An arginine on one helix of the target, a Fido domain-containing protein from Rhizobiaceae, lay amid the heavy-chain loops of the starting antibody Fv. All structures were modelled, and every effect on binding described here came from calculation, not experiment.

Target: MSEPAWIALQDVIAINRRLLLDTAEQHFVRDRAALESALHRPRFQANYLQISAVSWLASCLIQAIGKAHAFEQGNKRTAWLAGRYFIATNGYRLTLTTEDQEMLKLLIEALIVTDADPSGLAGELDKRMTLA

Starting design: VH: EVQLVESGGGVVQPGRSLRLSCAASEFTFNTLAMHWVRQAPGKGLEWVALILWFDDSKYYADSVKGRFTISRDNSKNTLYLQMNSLRAEDTAVYYCARSLRGRRLFGYGMDVWGQGTTVTVSS VL: EIVMTQSPAFMSATPGDKVNISCKASQDVEDYLNWYQQKPGEAAIFIIQEATTLAPGISPRFSGSGYGTDFTLTINNIESEDAAYYFCLQSYRHPFTFGGGTKVEIK

In silico complex, binder last:
């Protein structure tokens, strides 16, 4: 299977900065090591479980970043945008309606606050992804 | 080679609207941020707008916010600038530009520019 | 918004000279500073990224320096084809802002 294009630590940090730039919220990396570990988890799962579906890996990435709580603020939003960035970097276009975005927000919240399996979010993402 | 070609400029009266287009070729359009930059006659450069590719983010200069809308159509490899409520001070050559990423995601180096399209707003 | 102040607004140089153009930011922009060259009637050409990195295909006679608020574009052994306007751009935070430009003439 071909190797996914993994996203860099500095890119995720840059996403948090951009999200908060015009807000009252603070851009600050509270735990860099936790963020590094979170970025490696989907890579581990790709190799160990022989899972290569971009939607599944993106869901794992979203879960890992969200649970790591490595930023002072904006952790859930950063996790989501990092997942979208990963999908785009791997050659897919994600097309979402307003209704899709509300539904995905709830799935992402559940994924981050519980040990829910990523397959639910992955399935919904896969339905809305096309090769770009 | 990477090319950007602007079109849609013209002469219009204040208060009217125009839509500019920027046709992109020879690169993966849907994976790069795109800008509009303008230059009034005899004046310097002014950044106008930015659109990202992986989410719905759009950013505008204060001078055009609320009047201009940047958009993209990835199926046509085309960037757009919808300009409403045009004013005399909007008179300029309008350039589209592609972002060079460099070593960071949001570096925004504008490495390829189009030749520009001229918008004149006069009564 | 971050104000970018370039100096001088105008300079005249002799071929072979070393020329320095200053760009000062009203706030810390780290190294989110780019330089562009524009000849009359043409689109700008990208010359320096991230304050110091020479763009591909640009003569090594150009170099950039600085960090934070004070930046310099240097042109060594200036040549007649270097006559142009030079602009800095900060891309640290929206809205992005250009300096006012420096016109360089060659005698």
């Amino acid at each position: 299977m071909s190797e996914p294009a993994w996203i860099a630590l500095q890119d995720v940090i840059a996403i948090n900065r951009r999200l908060l730039l015009d807000t009252a919220e603070q851009h600050f990396v509270r735990d860099r090591a936790a963020l590094e570990s979170a970025l490696h988890r989907p890579r581990f799962q790709a190799n160990y479980l022989q899972i290569s579906a971009v939607s599944w890996l993106a869901s794992c990435l979203i879960q890992a970043i969200g649970k790591a709580h490595a930023f002072e603020q904006g952790n859930k939003r950063t996790a989501w945008l990092a997942g979208r960035y990963f999908i785009a970097t791997n050659g897919y276009r994600l097309t979402l309606t307003t209704e899709d975005q509300e539904m995905l927000k709830l799935l992402i919240e559940a994924l981050i606050v519980t040990d829910a399996d990523p397959s639910g979010l992955a399935g919904e993402l896969d339905k809305r992804m096309t090769l770009a | 080679e990477v090319q950007l070609v602007e079109s849609g400029g013209g002469v219009v009266q204040p208060g009217r609207s125009l839509r500019l287009s920027c046709a992109a070729s020879e690169f993966t359009f849907n994976t790069l941020a795109m800008h509009w930059v303008r230059q009034a006659p005899g004046k310097g450069l002014e950044w106008v707008a930015l659109i990202l590719w992986f989410d719905d983010s759009k950013y505008y200069a204060d001078s055009v916010k609320g009047r201009f809308t940047i958009s993209r159509d990835n199926s046509k490899n085309t960037l757009y600038l919808q300009m409403n409520s045009l004013r005399a001070e909007d008179t300029a050559v309008y350039y589209c530009a592609r972002s060079l990423r460099g070593r960071r995601l949001f570096g925004y180096g504008m490495d390829v520019w189009g030749q520009g399209t001229t918008v004149t707003v006069s009564s | 918004e971050i104000v970018m102040t370039q100096s001088p607004a105008f300079m005249s140089a002799t071929p072979g000279d070393k020329v320095n153009i200053s760009c000062k930011a009203s706030q810390d922009v780290e190294d989110y500073l780019n330089w562009y060259q524009q000849k009359p009637g043409e689109a700008a050409i990208f010359i320096i990224q991230e304050a110091t990195t020479l763009a591909p295909g640009i003569s090594p006679r150009f170099s950039g320096s600085g960090y934070g608020t004070d930046f310099t574009l240097t042109i060594n052994n200036i040549e007649s084809e270097d006559a142009a306007y030079y602009f800095c751009l900060q891309s640290y935070r929206h809205p992005f802002t250009f300096g006012g430009g420096t016109k360089v003439e060659i005698k």

Binder residues carry the prefix HC (heavy chain) or LC (light chain), unprefixed residues belong to the target, and numbering is sequential along each chain. The arginine, R18, formed a salt bridge with HC D55 and hydrogen bonds with HC S57 and Y59. CDR-H3 lay along the same helix from Q10 to R18, CDR-H2 reached L81, R84 and Y85, and CDR-L3 met R17 and L21.

Design 1 carried HC L105F, and predicted binding was much weaker than at the start. The CDR-H3 leucine had nestled against D11, I15 and Y85, whereas the phenylalanine variant could not be placed reliably. A rigid ring may have been too bulky for that space.

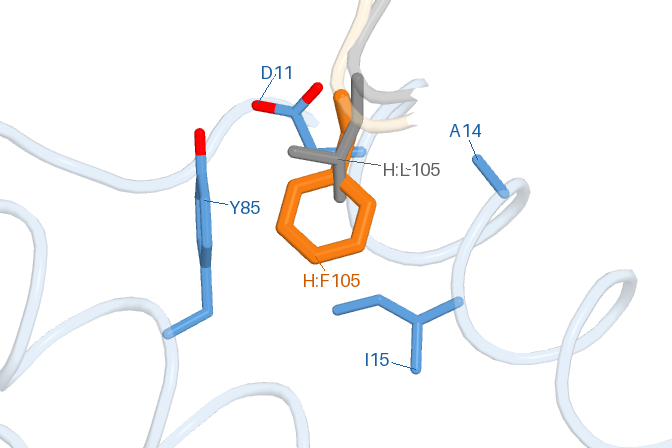
HC L105F beside D11, A14, I15 and Y85, with the old side chain gray, the new one orange and target residues blue. Dashes in these pictures mark polar contacts in a single prediction; the text goes by what most predictions agree on, which may be fewer bonds.

Design 2 combined HC R101M and L105Y and was far less likely to bind, by the model. No dependable complex emerged. Methionine could not reproduce the arginine's salt bridge to D11 or hydrogen bond to Y85, and HC 105 again held a ring, so either edit could have been responsible.

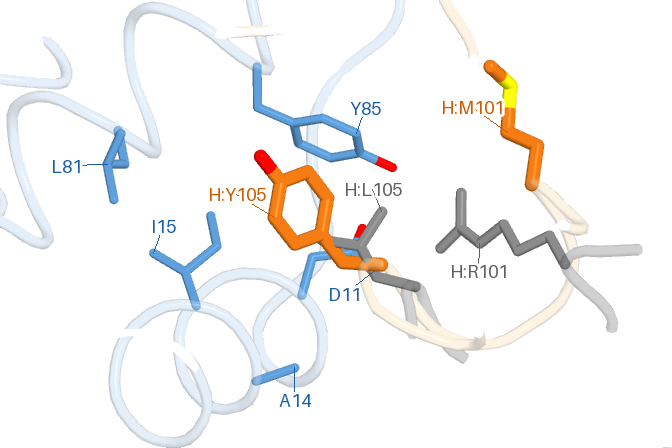
HC R101M and L105Y with D11, A14, I15, L81 and Y85.

Design 3 introduced HC R101K and R103K, and predicted binding was improved. HC K101 kept the D11 salt bridge and rested against that residue, though the Y85 hydrogen bond disappeared. HC K103 only grazed Q10, losing the arginine's backbone hydrogen bond. Nearby, HC R104 gained contact with Q10 and HC L105 a backbone hydrogen bond to D11, suggesting that the loop had settled better while retaining its charge. Both lysines were carried forward in the best design so far.

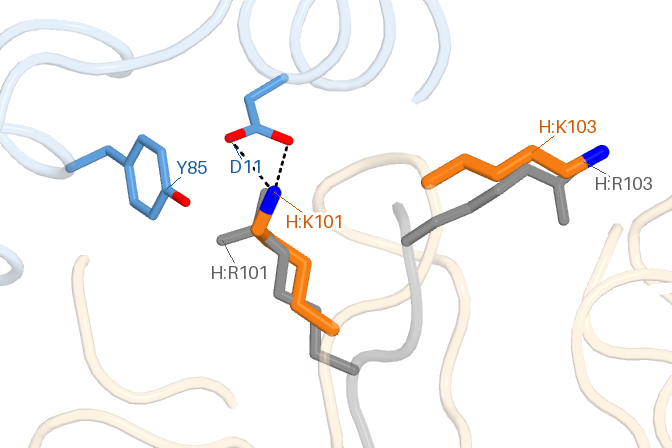
HC R101K and R103K with D11 and Y85.

Design 4 paired HC D55S with D56E, and the predicted effect was strongly negative. In the best design so far, HC D55 leaned on L81 and HC D56 scarcely reached R84. The variant had no trustworthy pose, and these modest contacts did not explain so large a loss.

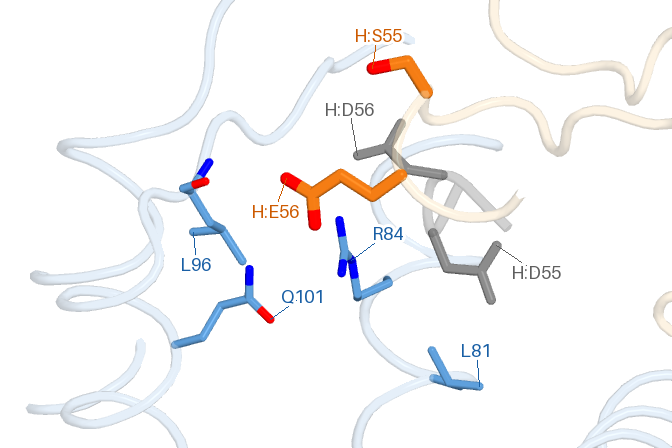
HC D55S and D56E, overlaid on the earlier pose, with L81, R84, L96 and Q101.

In design 5, LC Y32E greatly reduced predicted binding. The CDR-L1 tyrosine had both lain against R17 and hydrogen-bonded to it. Glutamate offered a complementary charge but yielded no reliable complex, suggesting that the ring's broad surface mattered more.

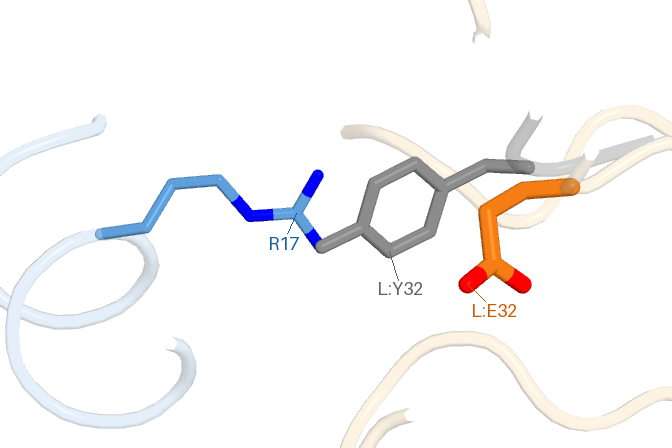
LC Y32E with R17.

With HC L52D, design 6 showed stronger predicted binding. The CDR-H2 leucine had made no consistent contact, while aspartate formed a salt bridge with R18, a plausible source of the gain. Elsewhere, HC F29 reached T89 and G91 and HC N74 reached R93, while HC Y59 lost its hydrogen bond to R18 and HC W53 left Y85. This became the best design so far.

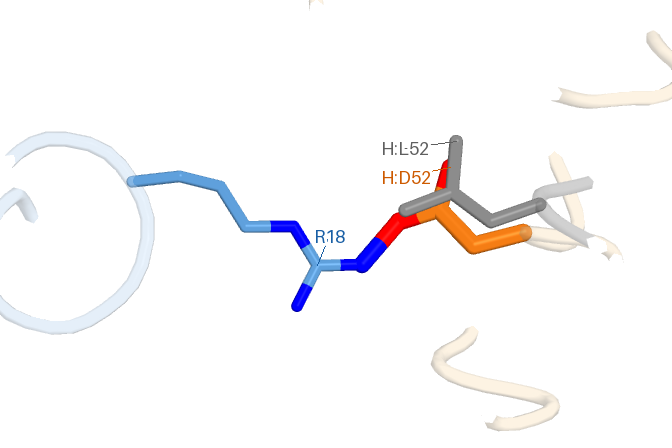
HC L52D with R18.

Design 7 carried HC F106Y and left predicted binding essentially unchanged. Either ring covered A14, I15 and R18, so the added hydroxyl appeared to be tolerated without benefit. The edit was not kept.

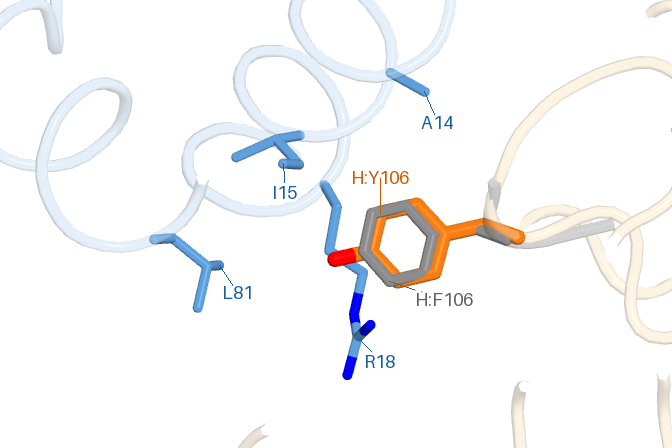
HC F106Y with A14, I15, R18 and L81.

For design 8, with HC S57Y and L105H, predicted binding was far weaker. The binder shifted on the target. Histidine merely brushed A14, giving up the leucine's contacts with D11, I15 and Y85, and HC Y57 hardly touched L19. A polar ring probably suited the largely hydrophobic site poorly, although the two edits were not separated.

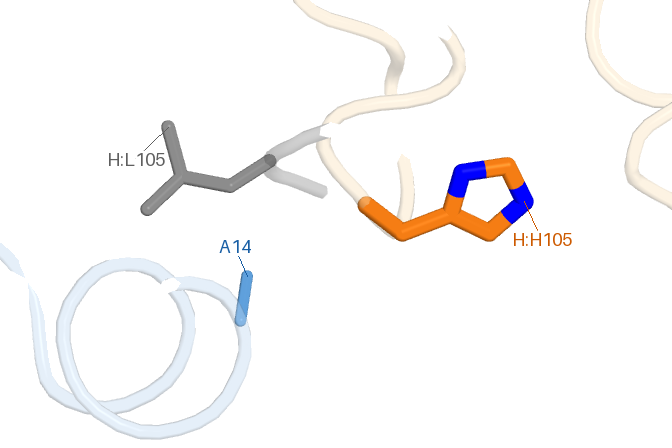
HC L105H with A14, the earlier binder overlaid on the new pose.

Design 9 combined HC N30S with F106Y and was more likely to bind, by the model. Neither residue at HC 30 held a steady contact, and HC Y106 covered the same surface as phenylalanine. HC W53 now lay against Y85 and T89, and HC Y59 regained its hydrogen bond to R18, while the HC D52 salt bridge and the HC F29 contacts were lost. Because HC F106Y alone had been neutral, the serine presumably helped indirectly, by itself or together with the tyrosine. Both edits joined the best design so far.

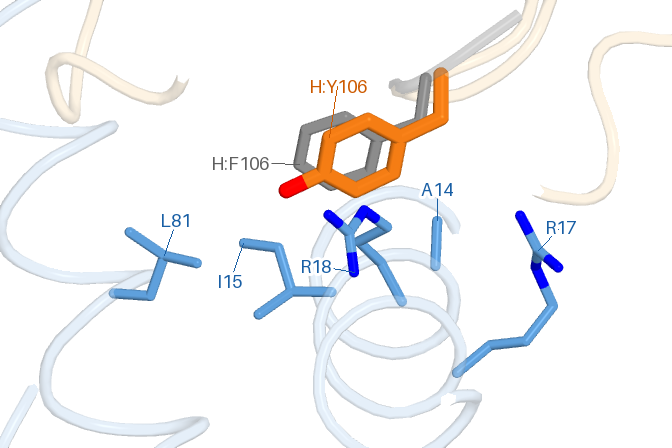
HC F106Y with A14, I15, R17, R18 and L81.

In design 10, HC F54L had no appreciable predicted effect. Leucine preserved the contacts with L81 and Y85 and added contact with R84, including a backbone hydrogen bond. The HC D52 salt bridge returned, but HC W53 left T89 and HC Y59 lost its hydrogen bond, so gains and losses may have cancelled. Phenylalanine was retained.

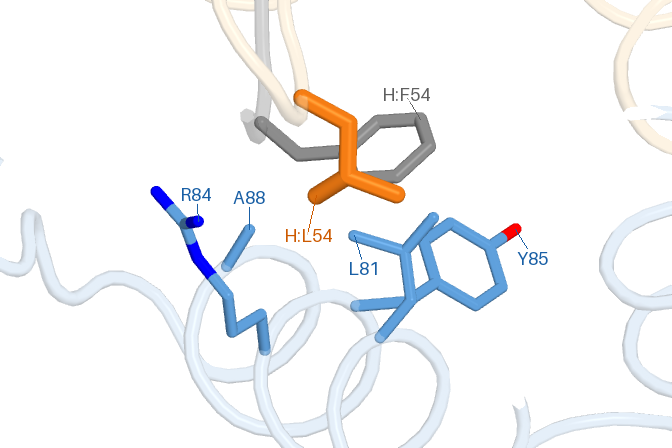
HC F54L with L81, R84, Y85 and A88.

Design 11 carried HC D55W and LC E30D, and predicted binding was sharply reduced. The model found no convincing placement. LC E30 had been only marginally in touch with R17, so crowding by tryptophan beside L81 seemed the likelier cause, though neither edit was examined alone.

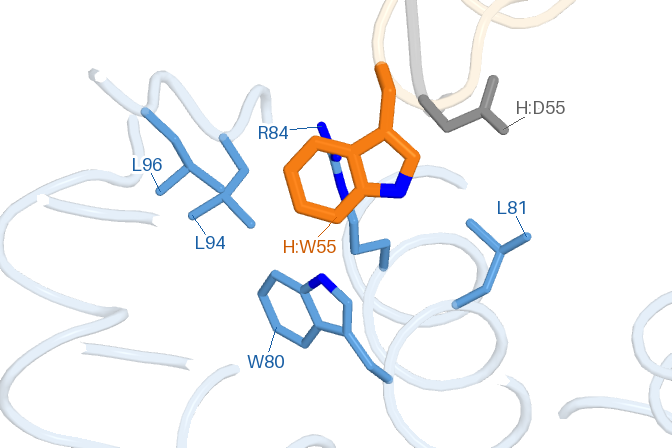
HC D55W, overlaid on the earlier pose, with W80, L81, R84, L94 and L96.

HC L105I and LC Y92F made design 12 much less likely to bind, by the model. Isoleucine retained the leucine's contacts, but LC F92 lost the tyrosine's contact with L21 and its backbone hydrogen bond to R17. The HC K101 salt bridge and the hold of HC Y59 on R18 also vanished. Either conservative edit could have disturbed the wider fit.

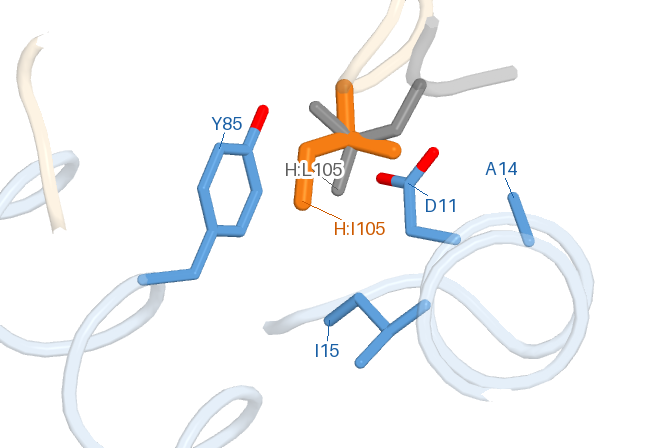
HC L105I with D11, A14, I15 and Y85.

Design 13 introduced HC K101F and K103S, with a large negative predicted effect. HC K101 had paired with D11, whereas HC K103 had only skimmed Q10, and the variant could not be docked with confidence. As in design 2, removing the positive charge facing D11 was a plausible but unisolated cause.

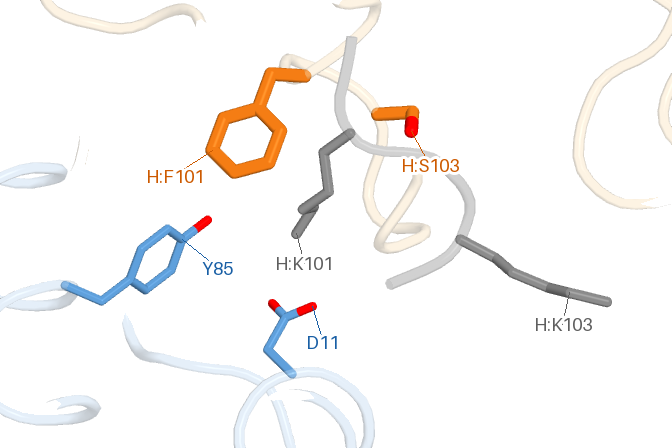
HC K101F and K103S, overlaid on the earlier pose, with D11 and Y85.

Design 14 carried HC L105Y alone, and predicted binding was much weaker. Tyrosine contacted A14, I15, R18 and Y85 and hydrogen-bonded to R18, which also gained salt bridges from HC D52 and D55. However, HC 105 no longer engaged D11, HC K101 lost its salt bridge and HC R104 left Q10. The larger ring apparently pried CDR-H3 from that end of the helix, a loss that the new bonds did not offset.

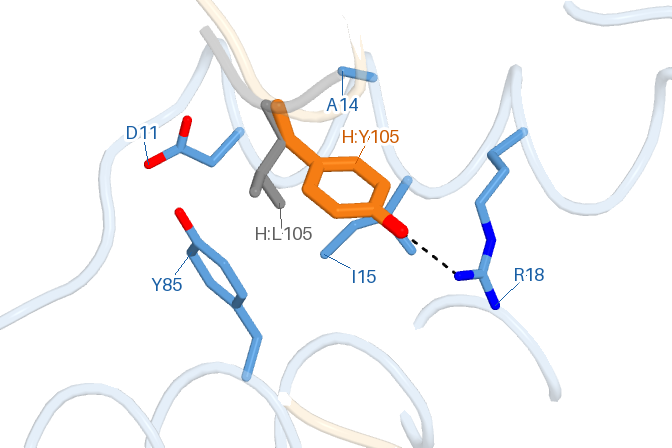
HC L105Y with D11, A14, I15, R18 and Y85.

In design 15, HC R104S and L105P markedly reduced predicted binding. Serine was too short to replace the arginine's contacts with Q10 and A14. Proline still met D11 and Y85 but lost I15 and, lacking an amide hydrogen, could not donate a backbone hydrogen bond to D11. LC Y32 also lost its hydrogen bond to R17. Either edit may have loosened the loop.

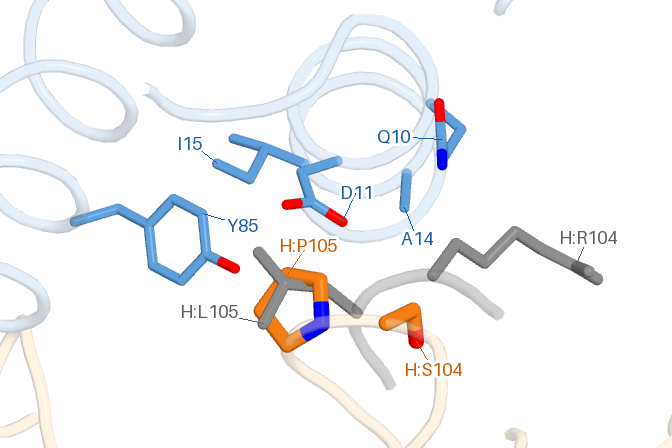
HC R104S and L105P with Q10, D11, A14, I15 and Y85.

The best design overall was design 9, which carried HC N30S, L52D, R101K, R103K and F106Y. Its interface was confidently modelled, and its predicted binding was far stronger than at the start.

Final design: VH: EVQLVESGGGVVQPGRSLRLSCAASEFTFSTLAMHWVRQAPGKGLEWVALIDWFDDSKYYADSVKGRFTISRDNSKNTLYLQMNSLRAEDTAVYYCARSLKGKRLYGYGMDVWGQGTTVTVSS VL: EIVMTQSPAFMSATPGDKVNISCKASQDVEDYLNWYQQKPGEAAIFIIQEATTLAPGISPRFSGSGYGTDFTLTINNIESEDAAYYFCLQSYRHPFTFGGGTKVEIK

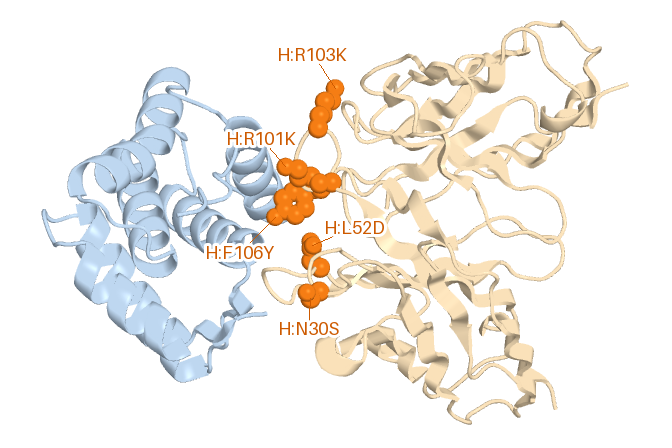
The final complex, with the target pale blue, the binder pale orange and side chains differing from the start as orange spheres.

Overall, the predictions favored a close fit of CDR-H3 along the Q10–R18 helix: a positive charge at HC 101 facing D11, a long arginine at HC 104 over Q10 and A14, leucine at HC 105 among D11, I15 and Y85, and phenylalanine or tyrosine at HC 106. In CDR-H2, they favored HC W53 and either phenylalanine or leucine at HC 54 against the L81–T89 surface, with HC Y59 on R18. Aspartate was preferred to leucine at HC 52, although its salt bridge came and went. On the light chain, LC Y32 and Y92 held R17, while LC R93 reached L21 and D22.

The predictions most clearly disfavored aromatic rings at HC 105 and glutamate at LC 32. Designs that neutralized HC 101 or replaced HC D55 or LC Y92 also fared badly, though always alongside a second edit. Extra bonds to R18 did not appear to compensate for losing D11.